The starting design was a 74-residue minibinder against a DUF924 family protein from Pseudomonas.

Target: MPPTFIQRTRTNSLESLLYFLDPQMPHAALLPPPSASPLPEVVGFWRDAGPTLWFARNADFDRRFREHFAHLYELACANALRPAADEAEDHLGLLLLLDQYPRNAFRGTPRMYASDAQARRWAERALGQGLDRQVGDALRLFFYLPFAHAENLADQDRSVCRPGSLG

Starting binder: MTKKEFLLEILKKIFEAAEDIGVDKEVIADFIYSDVKDILKVSGIPFSEFMKELKKKQPDLYEAFQKVIKKEEN

Modelled complex:
């Protein structure tokens, strides 16, 4: 059963703390409650990494990106993550998942390009709202990169990032 | 706006954002060069024509891509 805000509130606060302290714990009841959009967490991870890691091939960084955000990437591909309409960091988090995560997680495979068209569409919406101007200079670049990536022909099959996704 | 004009404007924004954070233009150029080539190919824009326009409008970006091209030729 997918978790909800209501199901994750105060009754399991100790379990949520334990998961936060040790995210490798295998018990689903220990997952932190979803209290807000998870998309700003992607932005924080990316911001903390900095330009040295953004533009380098680094296996440890690729692994950390995969470990932290693989689940969110799958939700993004399925259009199950909705950024708050006017929130620049929500949109940026979604763009980082769709445009950058595959380039780290699926490096050297065709899958690294699979969500480029989806990323471009969200980038178009974000730029149309001026959201690129609402983030710090360091991160603004990532509103624009999807357009440098996104002319692949596979985007005719909208929102599908993996075989077997619902259409 | 044409696909060529749009790509030029996006590249300008990309390099300006990178400059604001102190990232070398050659690093950015190397990061996106393969994708830019693919876009030009799919869009039917001759690479030499694009580079001529880039040299005219954004000579710093032109030089950054030339360095990447020379490095790949060696």
């Amino acid at each position: 059963m997918p978790p909800t805000f209501i199901q994750r509130t105060r009754t399991n606060s100790l379990e949520s703390l334990l998961y936060f302290l040790d995210p490798q714990m295998p018990h689903a009841a220990l997952l932190p409650p979803p209290s807000a959009s998870p998309l700003p967490e992607v932005v924080g991870f990316w911001r903390d990494a900095g330009p040295t890691l953004w533009f380098a091939r680094n296996a440890d960084f690729d692994r950390r990106f995969r470990e932290h955000f693989a689940h969110l990437y799958e939700l993004a591909c399925a259009n199950a993550l909705r950024p708050a309409a006017d929130e620049a960091e929500d949109h940026l988090g979604l763009l980082l998942l769709l445009d950058q995560y595959p380039r780290n997680a699926f490096r050297g495979t065709p899958r690294m390009y699979a969500s480029d068209a989806q990323a471009r569409r969200w980038a178009e919406r974000a730029l149309g709202q001026g959201l690129d101007r609402q983030v710090g200079d360091a991160l603004r670049l990532f509103f624009y990169l999807p357009f440098a990536h996104a002319e692949n022909l596979a985007d005719q099959d909208r929102s599908v990032c993996r075989p077997g996704s619902l259409g | 706006m044409t696909k060529k004009e749009f790509l030029l404007e996006i590249l300008k924004k990309i390099f300006e954002a990178a400059e604001d954070i102190g990232v070398d233009k050659e690093v950015i150029a190397d990061f996106i060069y393969s994708d830019v080539k693919d876009i030009l190919k799919v869009s039917g824009i001759p690479f030499s024509e694009f580079m001529k326009e880039l040299k005219k409008k954004q000579p710093d970006l032109y030089e950054a891509f030339q360095k990447v091209i020379k490095k790949e030729e060696n």

The binder's first helix laid Phe6, Ile10, Lys13, Ile14, Ala17 and Ile21 along a largely hydrophobic helical stretch of the target, from Ala138 to Phe147. Binder residues Val23, Val27, Ile28 and Phe31 gathered around the target's Phe55, while Asp35 and Ile39, in the second helix, reached the target loop at His149. All structures and outcomes described here were predicted by computation, and none was measured experimentally. Each variant was made from, and compared with, the best design so far, called the incumbent.

## Variant 1

Ile14His replaced a contact with the target's Leu141, Tyr144 and Leu145, and Ile39His one with Ala148, His149 and Glu151. The variant ranked worse, and no reliable binding arrangement emerged. A polar ring may have been unsuited to the hydrophobic surroundings of position 14.

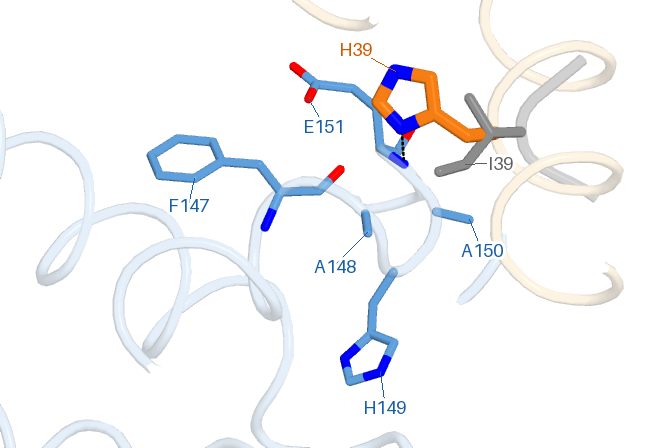
Ile39His near target residues Phe147 to Glu151, with the old side chain gray, the new one orange and the target's residues blue. These views use one predicted model apiece and draw its polar contacts as dashes; the text counts only contacts that most of the models share.

## Variant 2

Phe6Trp enlarged a ring lying against the target's Phe147, and Ile32Val shortened a side chain that grazed Leu145. Predicted affinity decreased. The binder's placement was uncertain, so contacts could not explain the loss.

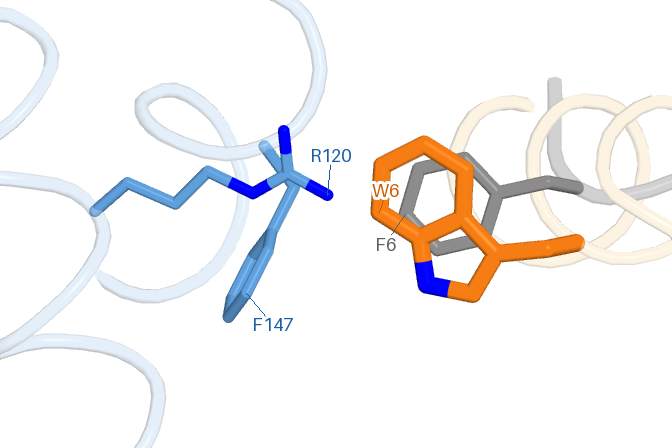
Phe6Trp with the target's Arg120 and Phe147.

## Variant 3

Lys13Arg and Ile21Ala altered residues resting on the target's Tyr144 and Ala138, respectively. The ranking was essentially unchanged, and the incumbent stayed. Both contacts persisted in a shifted pose, with new salt bridges from Arg13 to the target's Asp132 and from Lys3 to its Asp157. Binder Ala17 lost touch with Tyr144, so gains and losses may have cancelled.

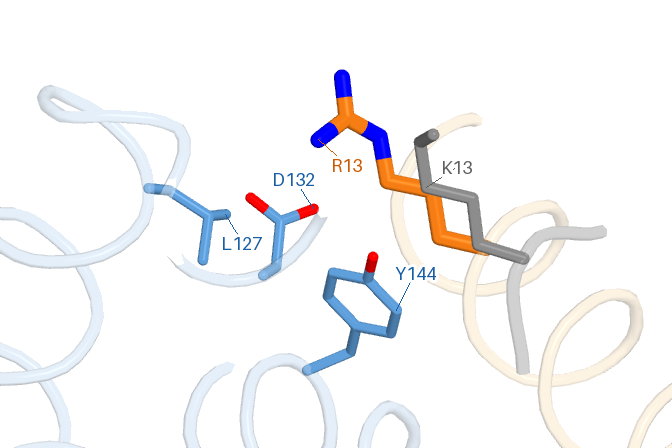
Lys13Arg with the target's Leu127, Asp132 and Tyr144.

## Variant 4

Ile21Trp changed the residue beside the target's Ala138, while Ser43Arg changed one with no consistent target contact. The modelled interaction got weaker, and the complex could not be placed with confidence. Tryptophan was perhaps too bulky for a site that had accepted isoleucine and alanine.

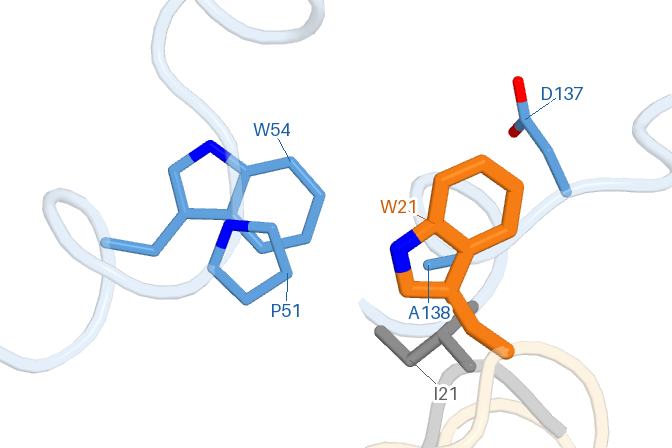
Ile21Trp with the target's Pro51, Trp54, Asp137 and Ala138.

## Variant 5

Ile28Met altered a contact with the target's Phe55, and Ile39Asn the contact with Ala148, His149 and Glu151. Predicted affinity increased greatly, and this variant became the incumbent.

Met28 kept Phe55 and also reached the target's Leu141. Asn39 hydrogen-bonded to the target backbone at Phe147, Ala148 and His149, and lay against Ala150. Elsewhere, binder Asp35 gained a salt bridge to Arg103, Ile10 met Tyr144, and Ile21 met Trp54. A small amide can satisfy backbone groups exposed where a helix ends, as isoleucine cannot, and flexible methionine can extend across a hydrophobic patch. Either mutation, or both, could have supplied the gain.

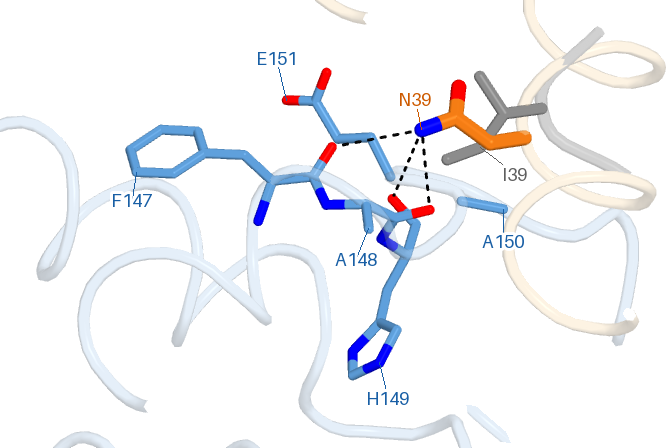
Ile39Asn beside target residues Phe147 to Glu151.

## Variant 6

Phe6Trp, at the target's Phe147, was paired with Met28Tyr, where methionine spanned Phe55 and Leu141. This variant ranked far worse and had no dependable pose. Both variants carrying Trp6 had lost a defined placement, suggesting poor tolerance of the larger ring, though rigid Tyr28 may also have interfered.

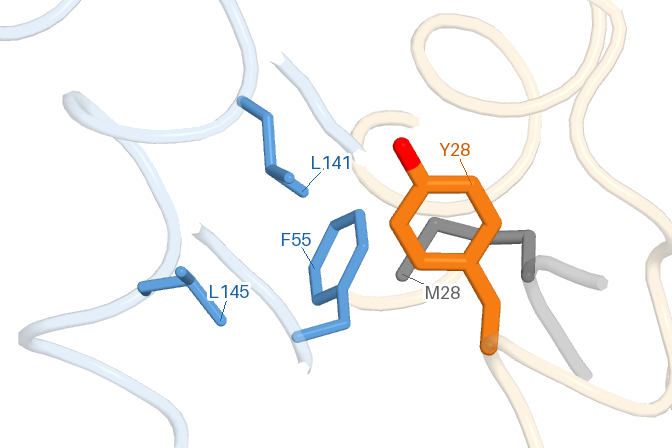
Met28Tyr with the target's Phe55, Leu141 and Leu145.

## Variant 7

Ile14Tyr replaced the residue among the target's Leu141, Tyr144 and Leu145, and Phe31Val removed a ring from beside Phe55. The modelled interaction became much weaker. Tyr14 retained the leucines but not Tyr144, and Val31 still touched Phe55. Binder residues Ala17, Ile21 and Val23 lost contact with Tyr144, Trp54 and Phe55, respectively, suggesting that the size changes disturbed the surrounding fit.

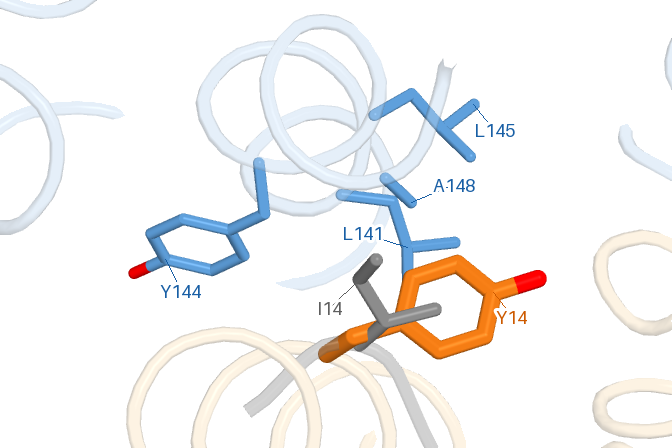
Ile14Tyr with the target's Leu141, Tyr144, Leu145 and Ala148.

## Variant 8

Ile14Leu reshaped the contact with the target's Leu141, Tyr144 and Leu145, while Asn39His replaced the amide bonded to the backbone of Phe147 to His149. Predicted affinity fell sharply. Leu14 kept the same partners. His39 still bonded to Phe147 and His149, but lost the bond to Ala148 and the close packing along the loop. The ring probably fitted less snugly than asparagine, although leucine's different branching may also have mattered.

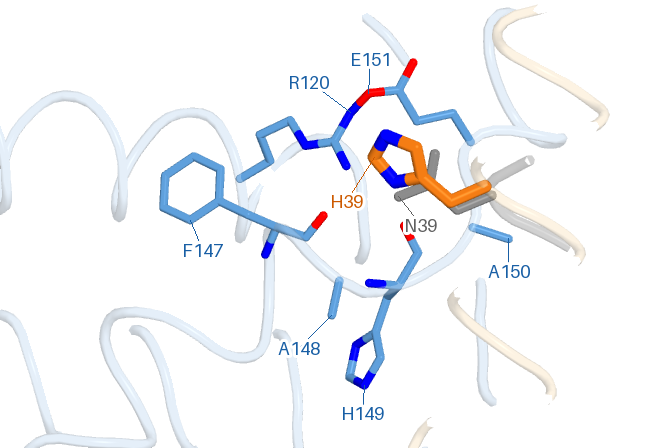
Asn39His with the target's Arg120 and Phe147 to Glu151.

## Variant 9

Leu7Met changed a residue that only brushed the target's Phe147 and Ala148, and Val23Phe enlarged one against Phe55. The result ranked far below the incumbent. Met7 grazed only Phe147, and Phe23 found no new partner. The binder's Ile21 lost Trp54, Asp35 lost its salt bridge to Arg103, and Asn39 no longer lay against Ala148. Extra bulk in the binder's loop may have unsettled the wider interface.

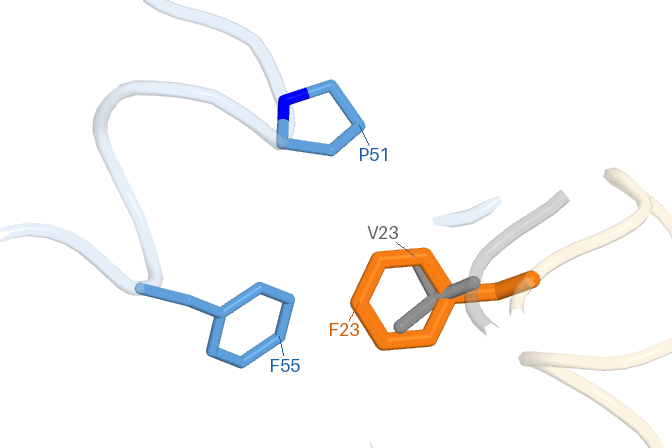
Val23Phe with the target's Pro51 and Phe55.

## Variant 10

Asn39Val removed the amide bonded to the target backbone, and Val42His replaced a contact with the target's Ala150. The modelled interaction weakened. Val39 touched Ala148 and Leu153, and His42 touched Asn152. Valine's side chain cannot form hydrogen bonds, a plausible cause of the decline. Binder Asp35 also lost its salt bridge to Arg103, and Ile10 its contact with Tyr144.

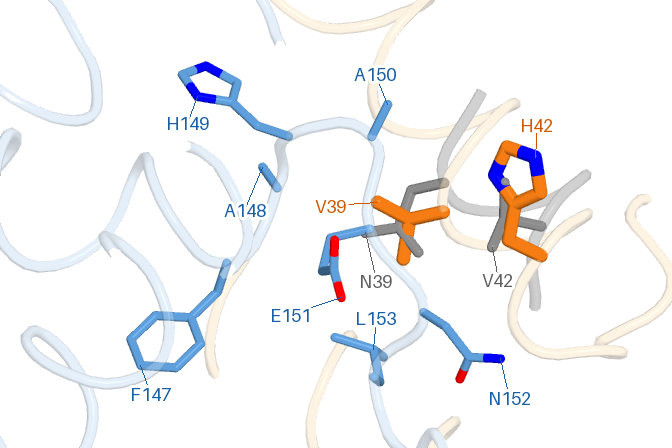
Asn39Val and Val42His along target residues Phe147 to Leu153.

## Variant 11

Ile14Val trimmed the side chain against the target's Leu141, Tyr144 and Leu145, while Ile32Tyr enlarged one that lightly touched Leu145. The ranking was much worse, with no trustworthy model of the complex. A gap at position 14 or crowding at position 32 could have been responsible.

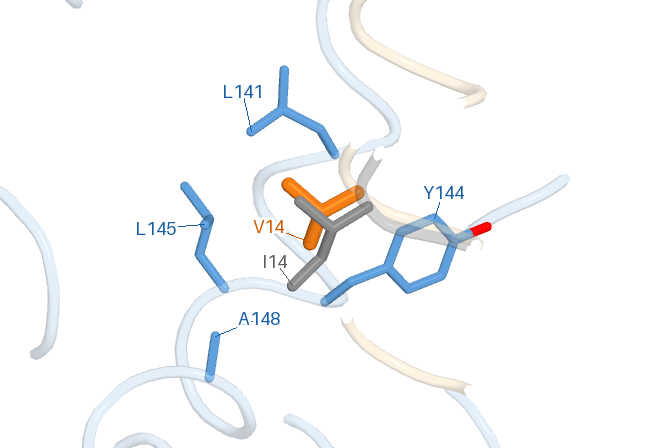
Ile14Val with the target's Leu141, Tyr144, Leu145 and Ala148.

## Variant 12

Ile14Leu, at the target's Leu141, Tyr144 and Leu145, was combined with Met28Glu, at Phe55 and Leu141. Predicted affinity decreased steeply, and the binder's position was unresolved. Leu14 had allowed a defined pose in variant 8, which cast suspicion on Glu28, since burying a charge against hydrophobic residues is costly.

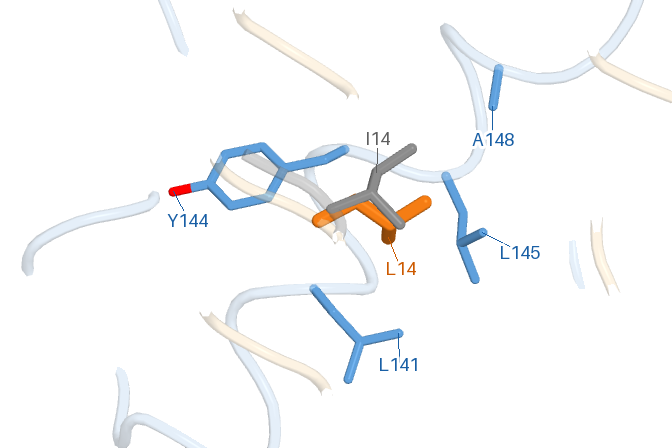
Ile14Leu with the target's Leu141, Tyr144, Leu145 and Ala148.

## Variant 13

Leu7Arg put a charge where leucine had skimmed the target's Phe147 and Ala148, and Ile14Val shortened the contact with Leu141, Tyr144 and Leu145. The modelled interaction got far weaker. Arg7 found no steady partner, and Val14 no longer reached Leu145. Binder Ile10, Asp35 and Asn39 lost their respective contacts with Tyr144, Arg103 and Ala148, apart from Asn39's backbone bond. Thinner hydrophobic packing was a likely contributor.

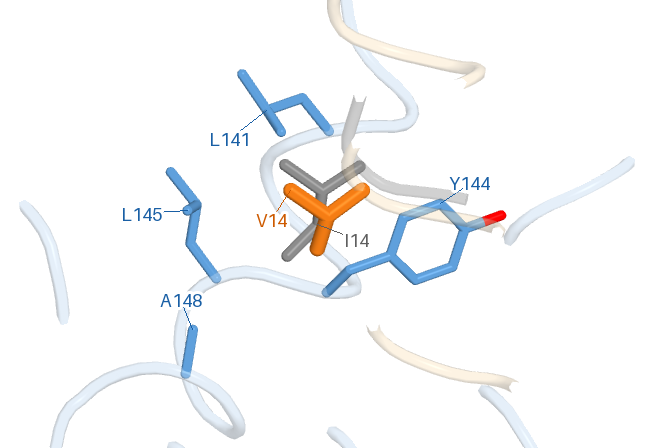
Ile14Val beside the target's Leu141, Tyr144, Leu145 and Ala148.

## Variant 14

Asp35Asn neutralized a residue that formed a salt bridge with the target's Arg103 and a hydrogen bond with His149. Val36Leu enlarged one in marginal contact with Ala148. The pair ranked far worse. Asn35 still rested on His149 but made neither polar interaction, and Leu36 gained nothing. Nearby, binder Asn39 lost its bond to His149 and its packing on that residue and Ala148. The negative charge had probably helped hold this part of the helix against the loop.

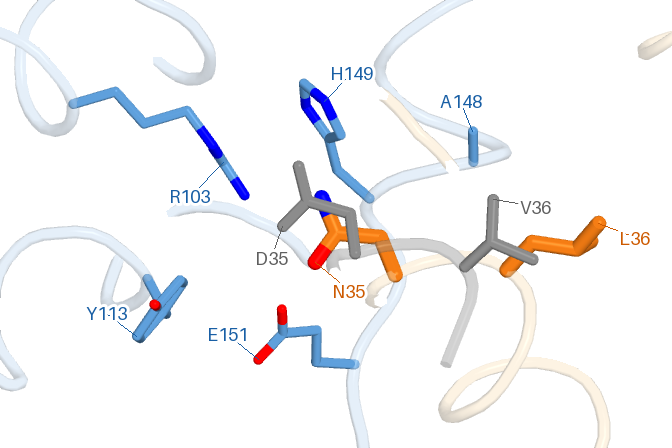
Asp35Asn and Val36Leu with the target's Arg103, Tyr113, Ala148, His149 and Glu151.

## Variant 15

Ile14Ser put a small polar residue at the target's Leu141, Tyr144 and Leu145, and Asp35Leu removed the carboxylate paired with Arg103 and His149. Predicted affinity dropped heavily, and no credible pose remained. Each mutation reversed the local chemistry, so both may have contributed.

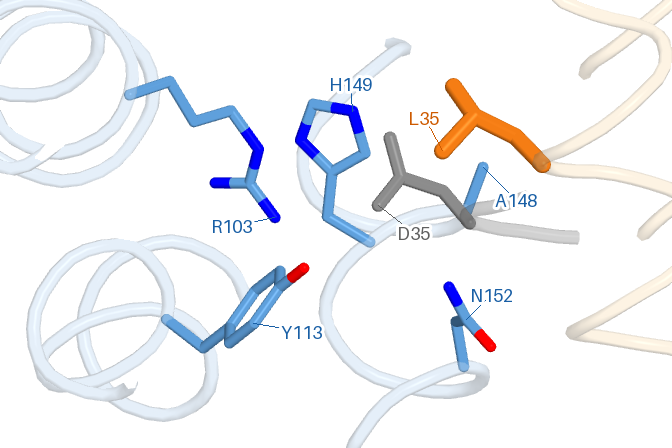
Asp35Leu with the target's Arg103, Tyr113, Ala148, His149 and Asn152.

## Variant 16

Ala17Leu enlarged a residue touching the target's Leu141 and Tyr144, and Asn74Gln changed the binder's terminal residue, which had no stable target contact. The modelled interaction got stronger, making this variant the incumbent.

Leu17 kept alanine's partners and extended to the target's Asp137 and Arg140. Binder Leu7 settled onto Ala148 and Ile21 onto Pro51, while Ile14 gave up Leu141. Gln74 stayed clear of the target, so the gain most likely came from leucine filling space that alanine had left open, although it was not tested alone.

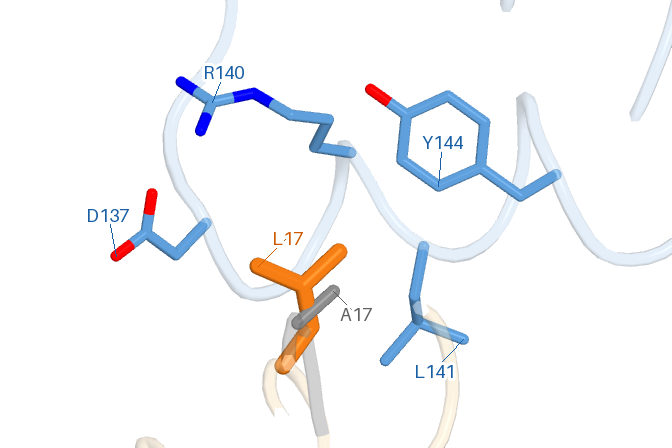
Ala17Leu with the target's Asp137, Arg140, Leu141 and Tyr144.

## The resulting design

The best design overall carried Ala17Leu, Ile28Met, Ile39Asn and Asn74Gln. It ranked far better than the start, and its interface was predicted with confidence.

Final binder: MTKKEFLLEILKKIFELAEDIGVDKEVMADFIYSDVKDNLKVSGIPFSEFMKELKKKQPDLYEAFQKVIKKEEQ

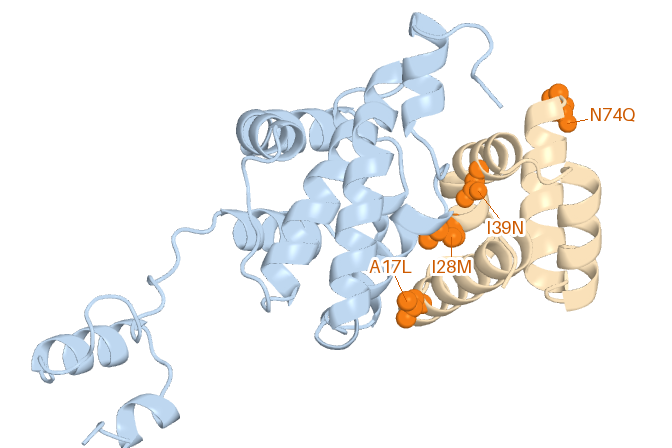
The whole final complex, with the target pale blue, the binder pale orange and the side chains that differ from the start as orange spheres.

## What the predictions favored

Because mutations came in pairs, preferences at single positions remained inferences. Against the target's Leu141, Tyr144, Leu145 and Phe147, the predictions favored closely fitted hydrophobic side chains on the binder: phenylalanine at 6, isoleucine at 10 and 14, and leucine at 17. Every variant that replaced Ile14 ranked worse, even with leucine or valine. Around the target's Phe55, they favored valine at 23, methionine at 28 and phenylalanine at 31.

At the target's His149 loop, the predictions favored specific polar groups: aspartate at binder position 35 to pair with Arg103, and asparagine at 39 to hydrogen-bond with the backbone. They disfavored losing either group, introducing larger aromatic side chains at binder positions 6, 14, 21, 23, 28 or 32, and placing charges at 7 or 28. Additional salt bridges from the first helix, in the variant that formed them, brought no net predicted gain.